The starting design was an 81-residue helical minibinder modelled against a resolvase/invertase-type recombinase catalytic domain-containing protein from Nocardia mangyaensis, possibly just one domain of it. All structures and binding effects described here came from computation rather than measurement.

Target sequence: MKPTAIGYLRSDISGTAQNWDEIRIRSLAKRYGYDLAKTIVCTPRTSDPITRLITTAHRTAAETVFTPHLAHLGTELPNALIRTCDVITVNDENTYARTYFVFASPTVIT

Starting design: NNMTDKEVMKRILELLEKNEPEIYEMLKEEHPEIYEKMKEVKDLSEEEVYELIQKFQQLVGKNHDLFMAYKKVSKEIMKEA

Predicted starting complex, target first:
Amino acid sequence: MKPTAIGYLRSDISGTAQNWDEIRIRSLAKRYGYDLAKTIVCTPRTSDPITRLITTAHRTAAETVFTPHLAHLGTELPNALIRTCDVITVNDENTYARTYFVFASPTVIT
Amino acid sequence: NNMTDKEVMKRILELLEKNEPEIYEMLKEEHPEIYEKMKEVKDLSEEEVYELIQKFQQLVGKNHDLFMAYKKVSKEIMKEA
């Protein structure tokens, strides 16, 4: 049985590449063996987009979120998200595995 | 979940050995420093456990086969809790 994933992007960050970003999300999700339930498209005016993303992940039983790159999620990988789902960035094909550790909470260190 | 980070890390390695033997051997052969610290996690200080977790998660992010194995064994651990 294939695991479920959802896509996530901000249209203002994707800009004219939005259709391409949605295609690449679907393509990588397929290549990695996921059933991509939907892609959430947000804008800067979307209220509380990370909570919407987490709620949608629960509703779809998604294990993994695909996004073009981390900037779509903010300046850092949200802790509430990575404790719920894996995150895969499509542009560099990098995986941020869901954390089950207390001390290993993702933090911003610049 | 009542498991400490040391208990989770130890259980991950045990389940990799049991259920993902090719990944277990890859970790042992290609990443011996991480592997040895995982084996000895009980004896590590809290700072050393934190550093081990960071290194392990970085490795998971770079290696898709390890990521899939980690995901599988982590689901098993959550069922046990």

The binder lay along the target loop running from Ala97 to Phe103. Binder helices 1 and 4 gathered around target Phe101 and Phe103. Helix 5 covered target Ala97 and Tyr100 and reached the acidic Glu63 and Asp86. Each variant was made from, and compared with, the best design so far, called the reference.

## Variant 1: F67Y

F67Y was predicted to impair binding. In helix 5, Phe67 had packed against target Asp86, Thr95 and Ala97. Tyrosine kept these contacts and added a hydrogen bond to Asp86. Other contacts formed too, but binder Gly61 lost its backbone hydrogen bond to target Thr95, and binder His64 left target Tyr32. Accommodating the hydroxyl may have cost more than it returned.

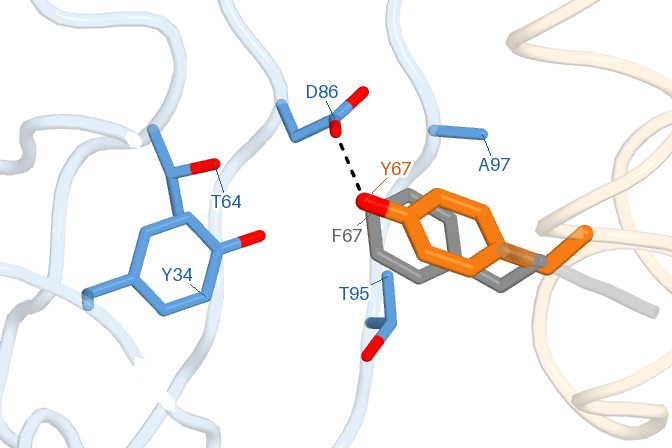
F67Y near target Asp86, Thr95 and Ala97, with the old side chain gray, the new one orange and target residues blue. In every panel, a dashed line is a polar contact in that particular model; a bond that most other predictions lack is treated as absent in the text.

## Variant 2: F67N and Y70F

With F67N and Y70F, the modelled interaction became far weaker. No reliable placement of the binder emerged. Tyr70, also in helix 5, had packed against target Ala97 and Tyr100 and hydrogen-bonded to the Arg98 backbone. Losing its hydroxyl, the ring at 67, or both could have been responsible.

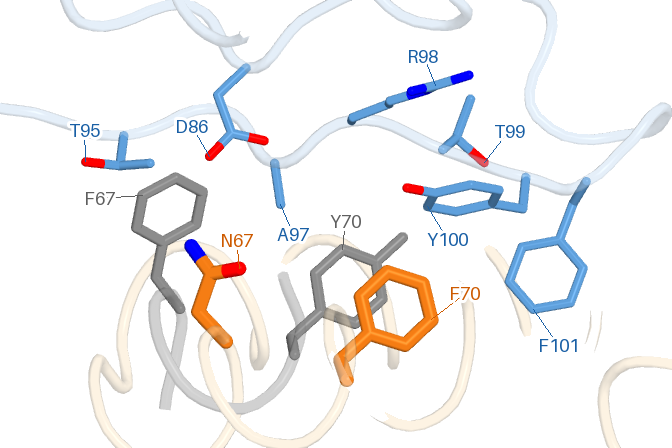
F67N and Y70F near target Asp86, Thr95, Ala97, Arg98 and Tyr100.

## Variant 3: Q54W and Y70M

The variant carrying Q54W and Y70M was expected to be a much weaker binder. Its position on the target was uncertain. Gln54 in helix 4 had only grazed target Phe103 and Ala104, so tryptophan added bulk at the margin, while methionine removed Tyr70's ring and hydroxyl. Their effects could not be separated.

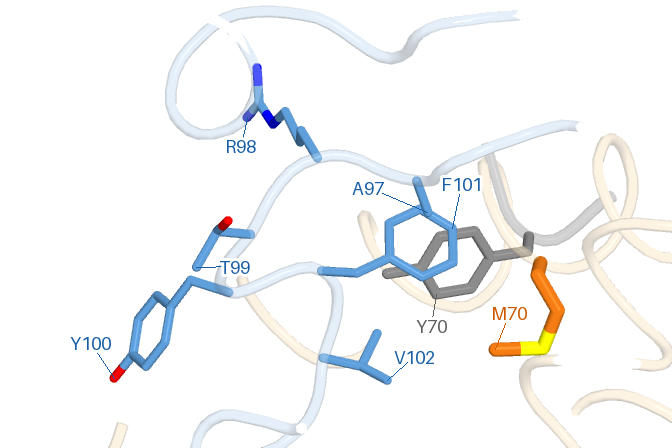
Y70M near target Ala97, Arg98 and Tyr100.

## Variant 4: Y70E and S74E

Together, Y70E and S74E were predicted to impair binding severely. Again there was no dependable model of the complex. Both helix 5 residues had touched target Tyr100, and charged glutamates were plausibly poor partners for that aromatic surface.

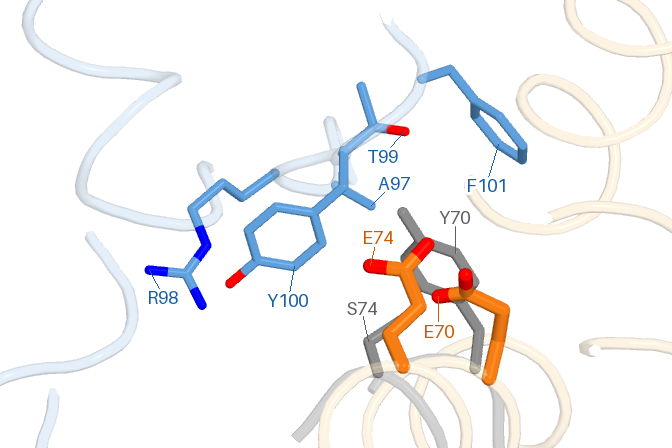
Y70E and S74E near target Ala97, Arg98 and Tyr100.

## Variant 5: S74M

S74M made the modelled interaction stronger. Like serine, methionine packed against target Tyr100, but its longer, nonpolar side chain probably covered the ring better. The gain came even though binder Gly61 lost its hydrogen bond to target Thr95. This variant became the reference.

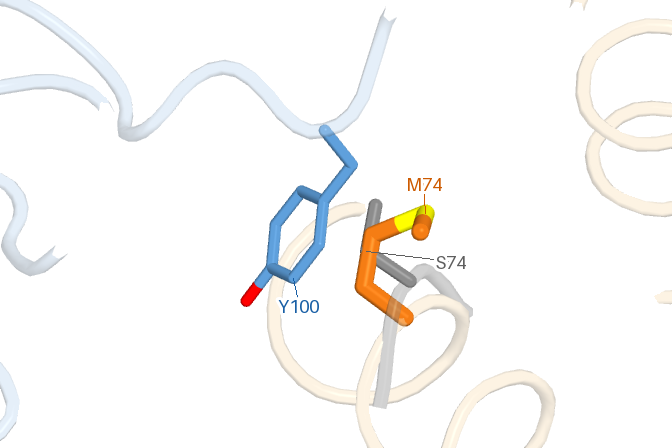
S74M beside target Tyr100.

## Variant 6: K71E

K71E was predicted to impair binding greatly. From helix 5, Lys71 had formed salt bridges with target Glu63 and Asp86. Glutamate paired with target Arg98 instead, but sat close to the like-charged Asp86, and binder Tyr70 lost its hydrogen bond to the Arg98 backbone. The acidic patch appeared to need a positive partner.

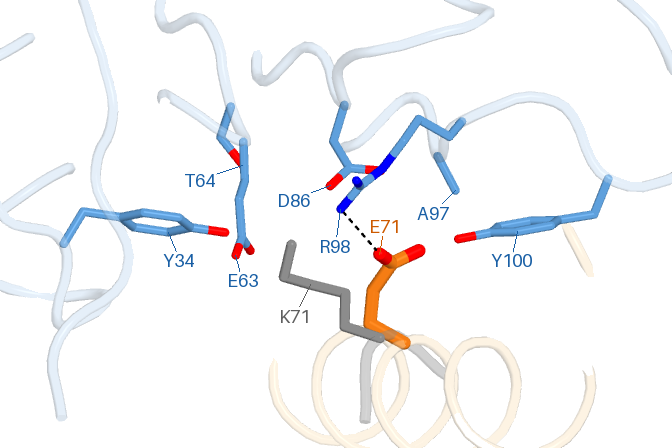
K71E among target Glu63, Asp86 and Arg98.

## Variant 7: Y50E and K71I

A much weaker binder was expected from Y50E with K71I. In helix 4, Glu50 still touched target Phe103, though without tyrosine's ring. Ile71 could form no salt bridges and only brushed target Asp86, Arg98 and Tyr100. Binder Tyr70 again lost its hydrogen bond. Either edit could have contributed.

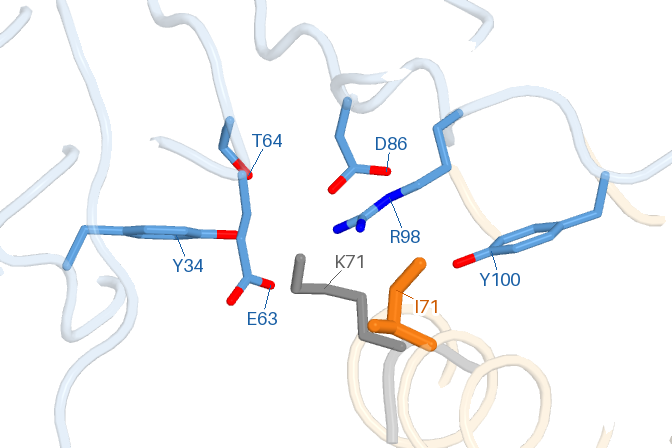
K71I near target Glu63, Asp86, Arg98 and Tyr100.

## Variant 8: Y70V

The modelled interaction weakened with Y70V. Valine made no lasting contact with the target, apparently being too short to reach Ala97 and Tyr100, and it had no hydroxyl for the Arg98 backbone. Made alone, this edit supported the value of tyrosine here.

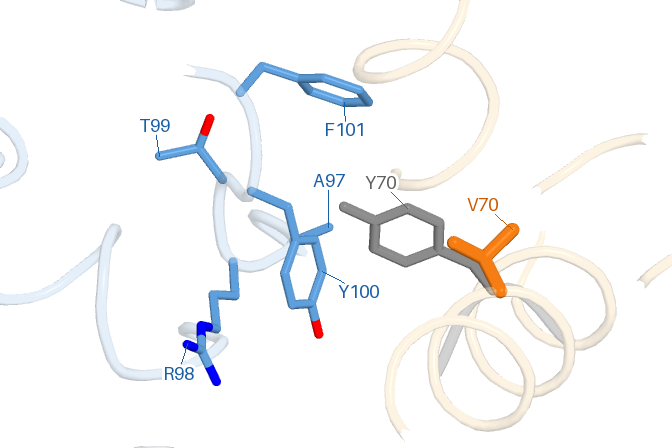
Y70V near target Ala97, Arg98 and Tyr100.

## Variant 9: H64S and F67G

H64S with F67G was predicted to impair binding sharply. His64 in helix 5 had rested on target Tyr32, and Phe67 on target Asp86, Thr95 and Ala97. Neither small replacement kept a steady contact. The lost packing was a likely cause, and glycine may also have loosened the helix.

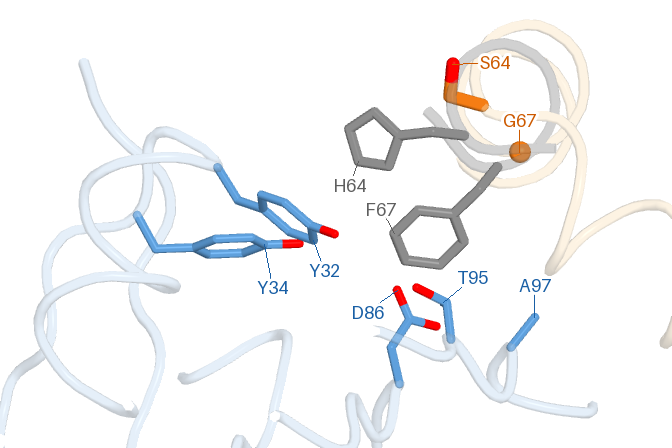
H64S and F67G near target Tyr32, Asp86, Thr95 and Ala97.

## Variant 10: D5E and K71R

Combining D5E and K71R left the modelled interaction far weaker. The binder could not be placed with confidence. Asp5 in helix 1 had packed against target Phe101 and Val102 and hydrogen-bonded to the Val102 backbone. Both edits preserved charge, so reach or shape may have mattered at one or both sites.

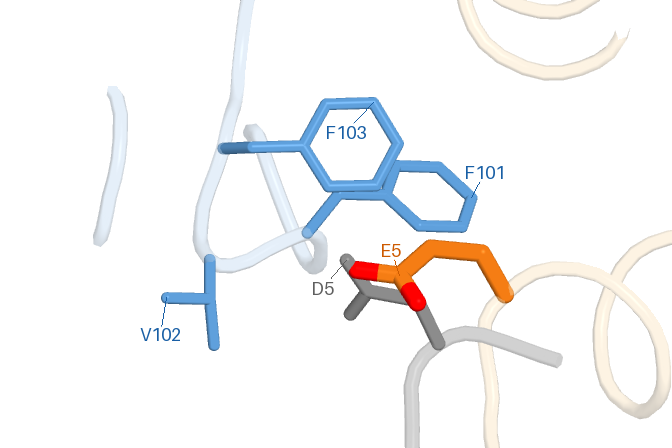
D5E near target Phe101, Val102 and Phe103.

## Variant 11: K75Y

The K75Y variant was expected to be a weaker binder. Lys75 in helix 5 had formed a salt bridge with target Glu63. The uncharged tyrosine found no steady contact to replace it.

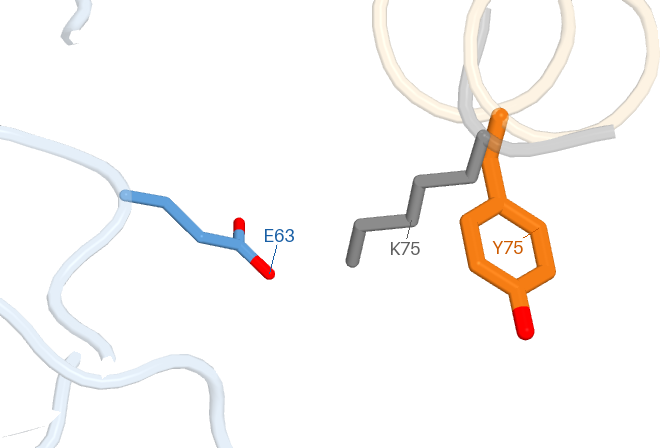
K75Y near target Glu63.

## Variant 12: K75E

K75E was also predicted to impair binding. Glutamate gave up the same bridge to target Glu63 and held no lasting target contact. Since neutral and negative replacements both fell short, the missing positive charge was the simplest explanation.

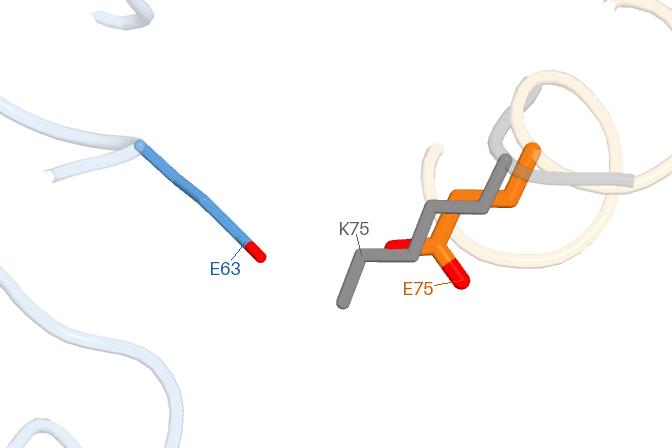
K75E near target Glu63.

## Variant 13: I53L

With I53L, the modelled interaction grew weaker. Ile53 in helix 4 had packed against both target Phe101 and Phe103, whereas leucine touched only Phe101. Binder Gln57 also lost contact with Phe101. The two side chains are equal in size, which suggested that the position of the branch mattered.

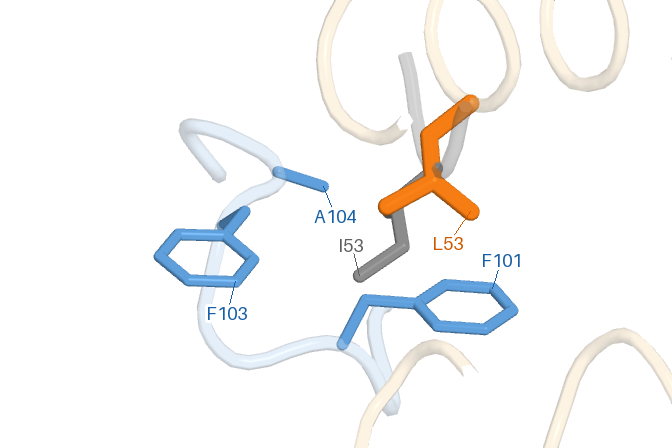
I53L beside target Phe101 and Phe103.

## Variant 14: D5N and I53V

D5N with I53V was predicted to improve binding. Asn5 kept the hydrogen bond to the target Val102 backbone and packed against Phe101 and Phe103. Val53, branched near the backbone like isoleucine, retained both rings, although binder Ile12 and Gln57 lost contact with Phe101. Removing a charge beside nonpolar rings may have helped, but neither edit was tested alone. Both were carried into the new reference.

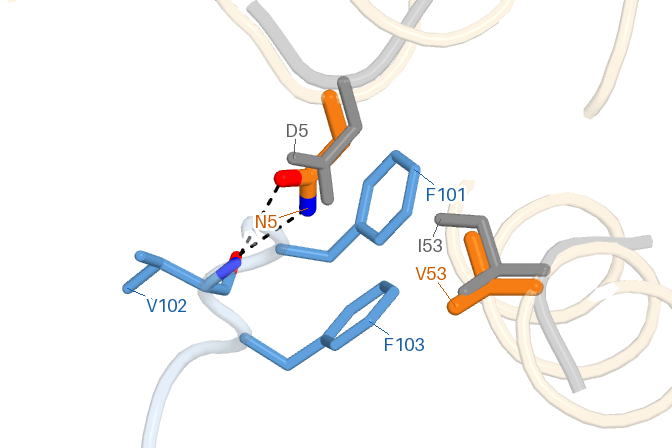
D5N and I53V around target Phe101, Val102 and Phe103.

## Variant 15: N5F and Y50P

N5F and Y50P yielded what was expected to be a far weaker binder. Phe5 packed against target Phe101 and Ala104 but lost the hydrogen bond to Val102. Pro50 let go of target Phe103 and may have distorted helix 4. The binder shifted, and its Met9 and Val53 came away from target Phe101.

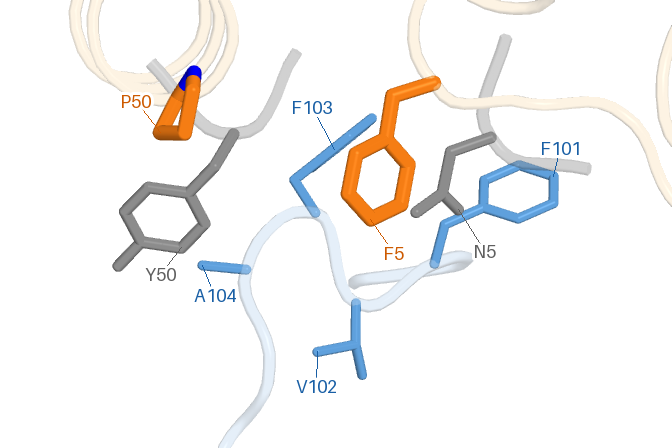
N5F and Y50P near target Phe101, Val102, Phe103 and Ala104.

## Variant 16: K71Y

The modelled interaction became much weaker with K71Y. Tyrosine packed against target Glu63 and hydrogen-bonded to it, but the salt bridges were gone. Binder Gln57 and Tyr70 also lost hydrogen bonds to the backbone of target Ala97 and Arg98, respectively. A neutral donor seemed a poor substitute for lysine between two acids.

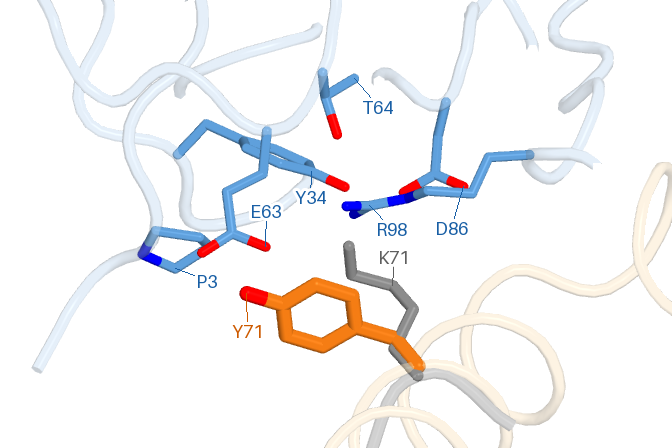
K71Y near target Glu63, Asp86 and Arg98.

## Variant 17: E46Q and M74Y

The pair E46Q and M74Y was predicted to impair binding substantially. In helix 4, Gln46 lost glutamate's faint contact with target Phe103. Tyr74 still packed against target Tyr100, but binder Lys71 traded its bridge to target Asp86 for a hydrogen bond to Tyr34. The rigid ring may have displaced the lysine, though E46Q could not be excluded as a cause.

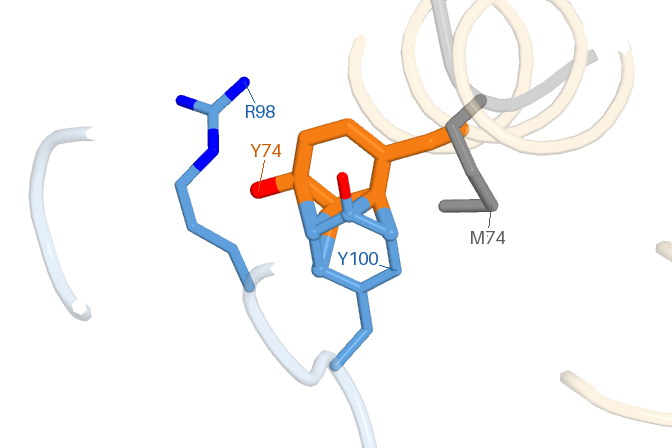
M74Y beside target Arg98 and Tyr100.

## Variant 18: V49L and Q57M

With V49L and Q57M, both in helix 4, the design was expected to be a stronger binder. Leu49 packed against target Phe103 as valine had, while binder Asn5 lost contact with that ring. Met57 exchanged glutamine's hydrogen bond to the target Ala97 backbone for packing against Ala97, Thr99 and Phe101. Broader nonpolar coverage plausibly explained the gain, but the credit could not be divided. Both edits were kept.

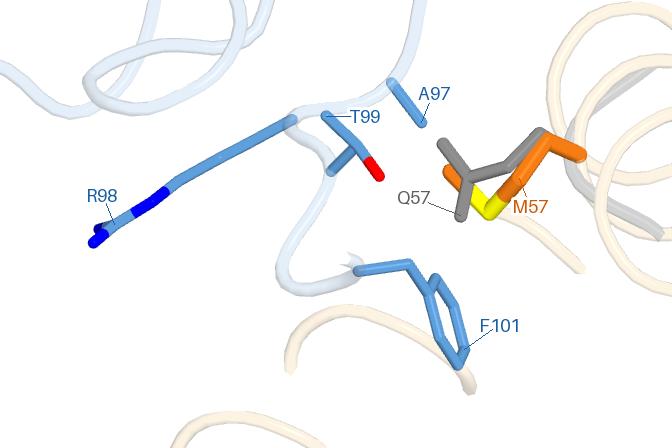
Q57M against target Ala97, Thr99 and Phe101.

## The final design

The last variant was the best overall, carrying D5N, V49L, I53V, Q57M and S74M. Its interface was modelled with confidence, and it was expected to be a far stronger binder than the starting design.

Final design: NNMTNKEVMKRILELLEKNEPEIYEMLKEEHPEIYEKMKEVKDLSEEELYELVQKFMQLVGKNHDLFMAYKKVMKEIMKEA

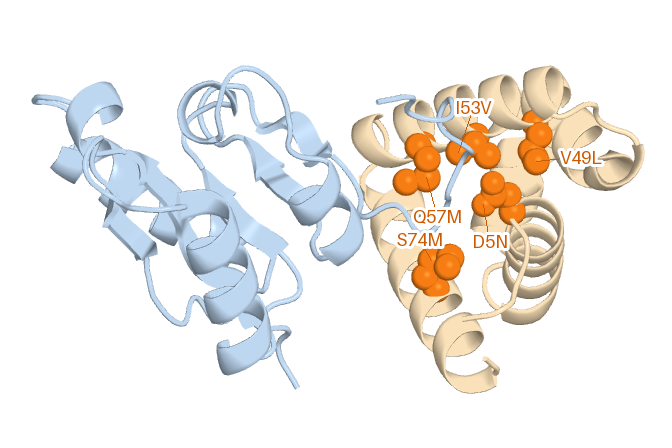
The final complex, with the target pale blue, the binder pale orange and side chains that differ from the start as orange spheres.

## What this target wanted

The predictions favored close nonpolar packing along the target loop. Target Phe101 and Phe103 were covered by binder Val8, Met9, Leu49, Tyr50, Val53 and Met57, with valine or isoleucine looking better suited than leucine at 53. Target Tyr100 was met by binder Met74 and Met78, and binder Phe67 and His64 extended the interface to target Thr95 and Tyr32.

The favored polar contacts were specific: binder Asn5 and Tyr70 bonded to the backbone of target Val102 and Arg98, and lysines at binder positions 71 and 75 faced the target's acidic patch. The hydrogen bond from binder Gly61 appeared dispensable, as it returned in several variants predicted to bind more weakly.

The predictions argued against neutralizing or reversing either lysine, shrinking Tyr70, or adding a hydroxyl at 67. Small residues at 64 and 67, proline at 50, arginine at 71, and glutamate or tyrosine at 74 also looked unfavorable, although each was tested only alongside another edit.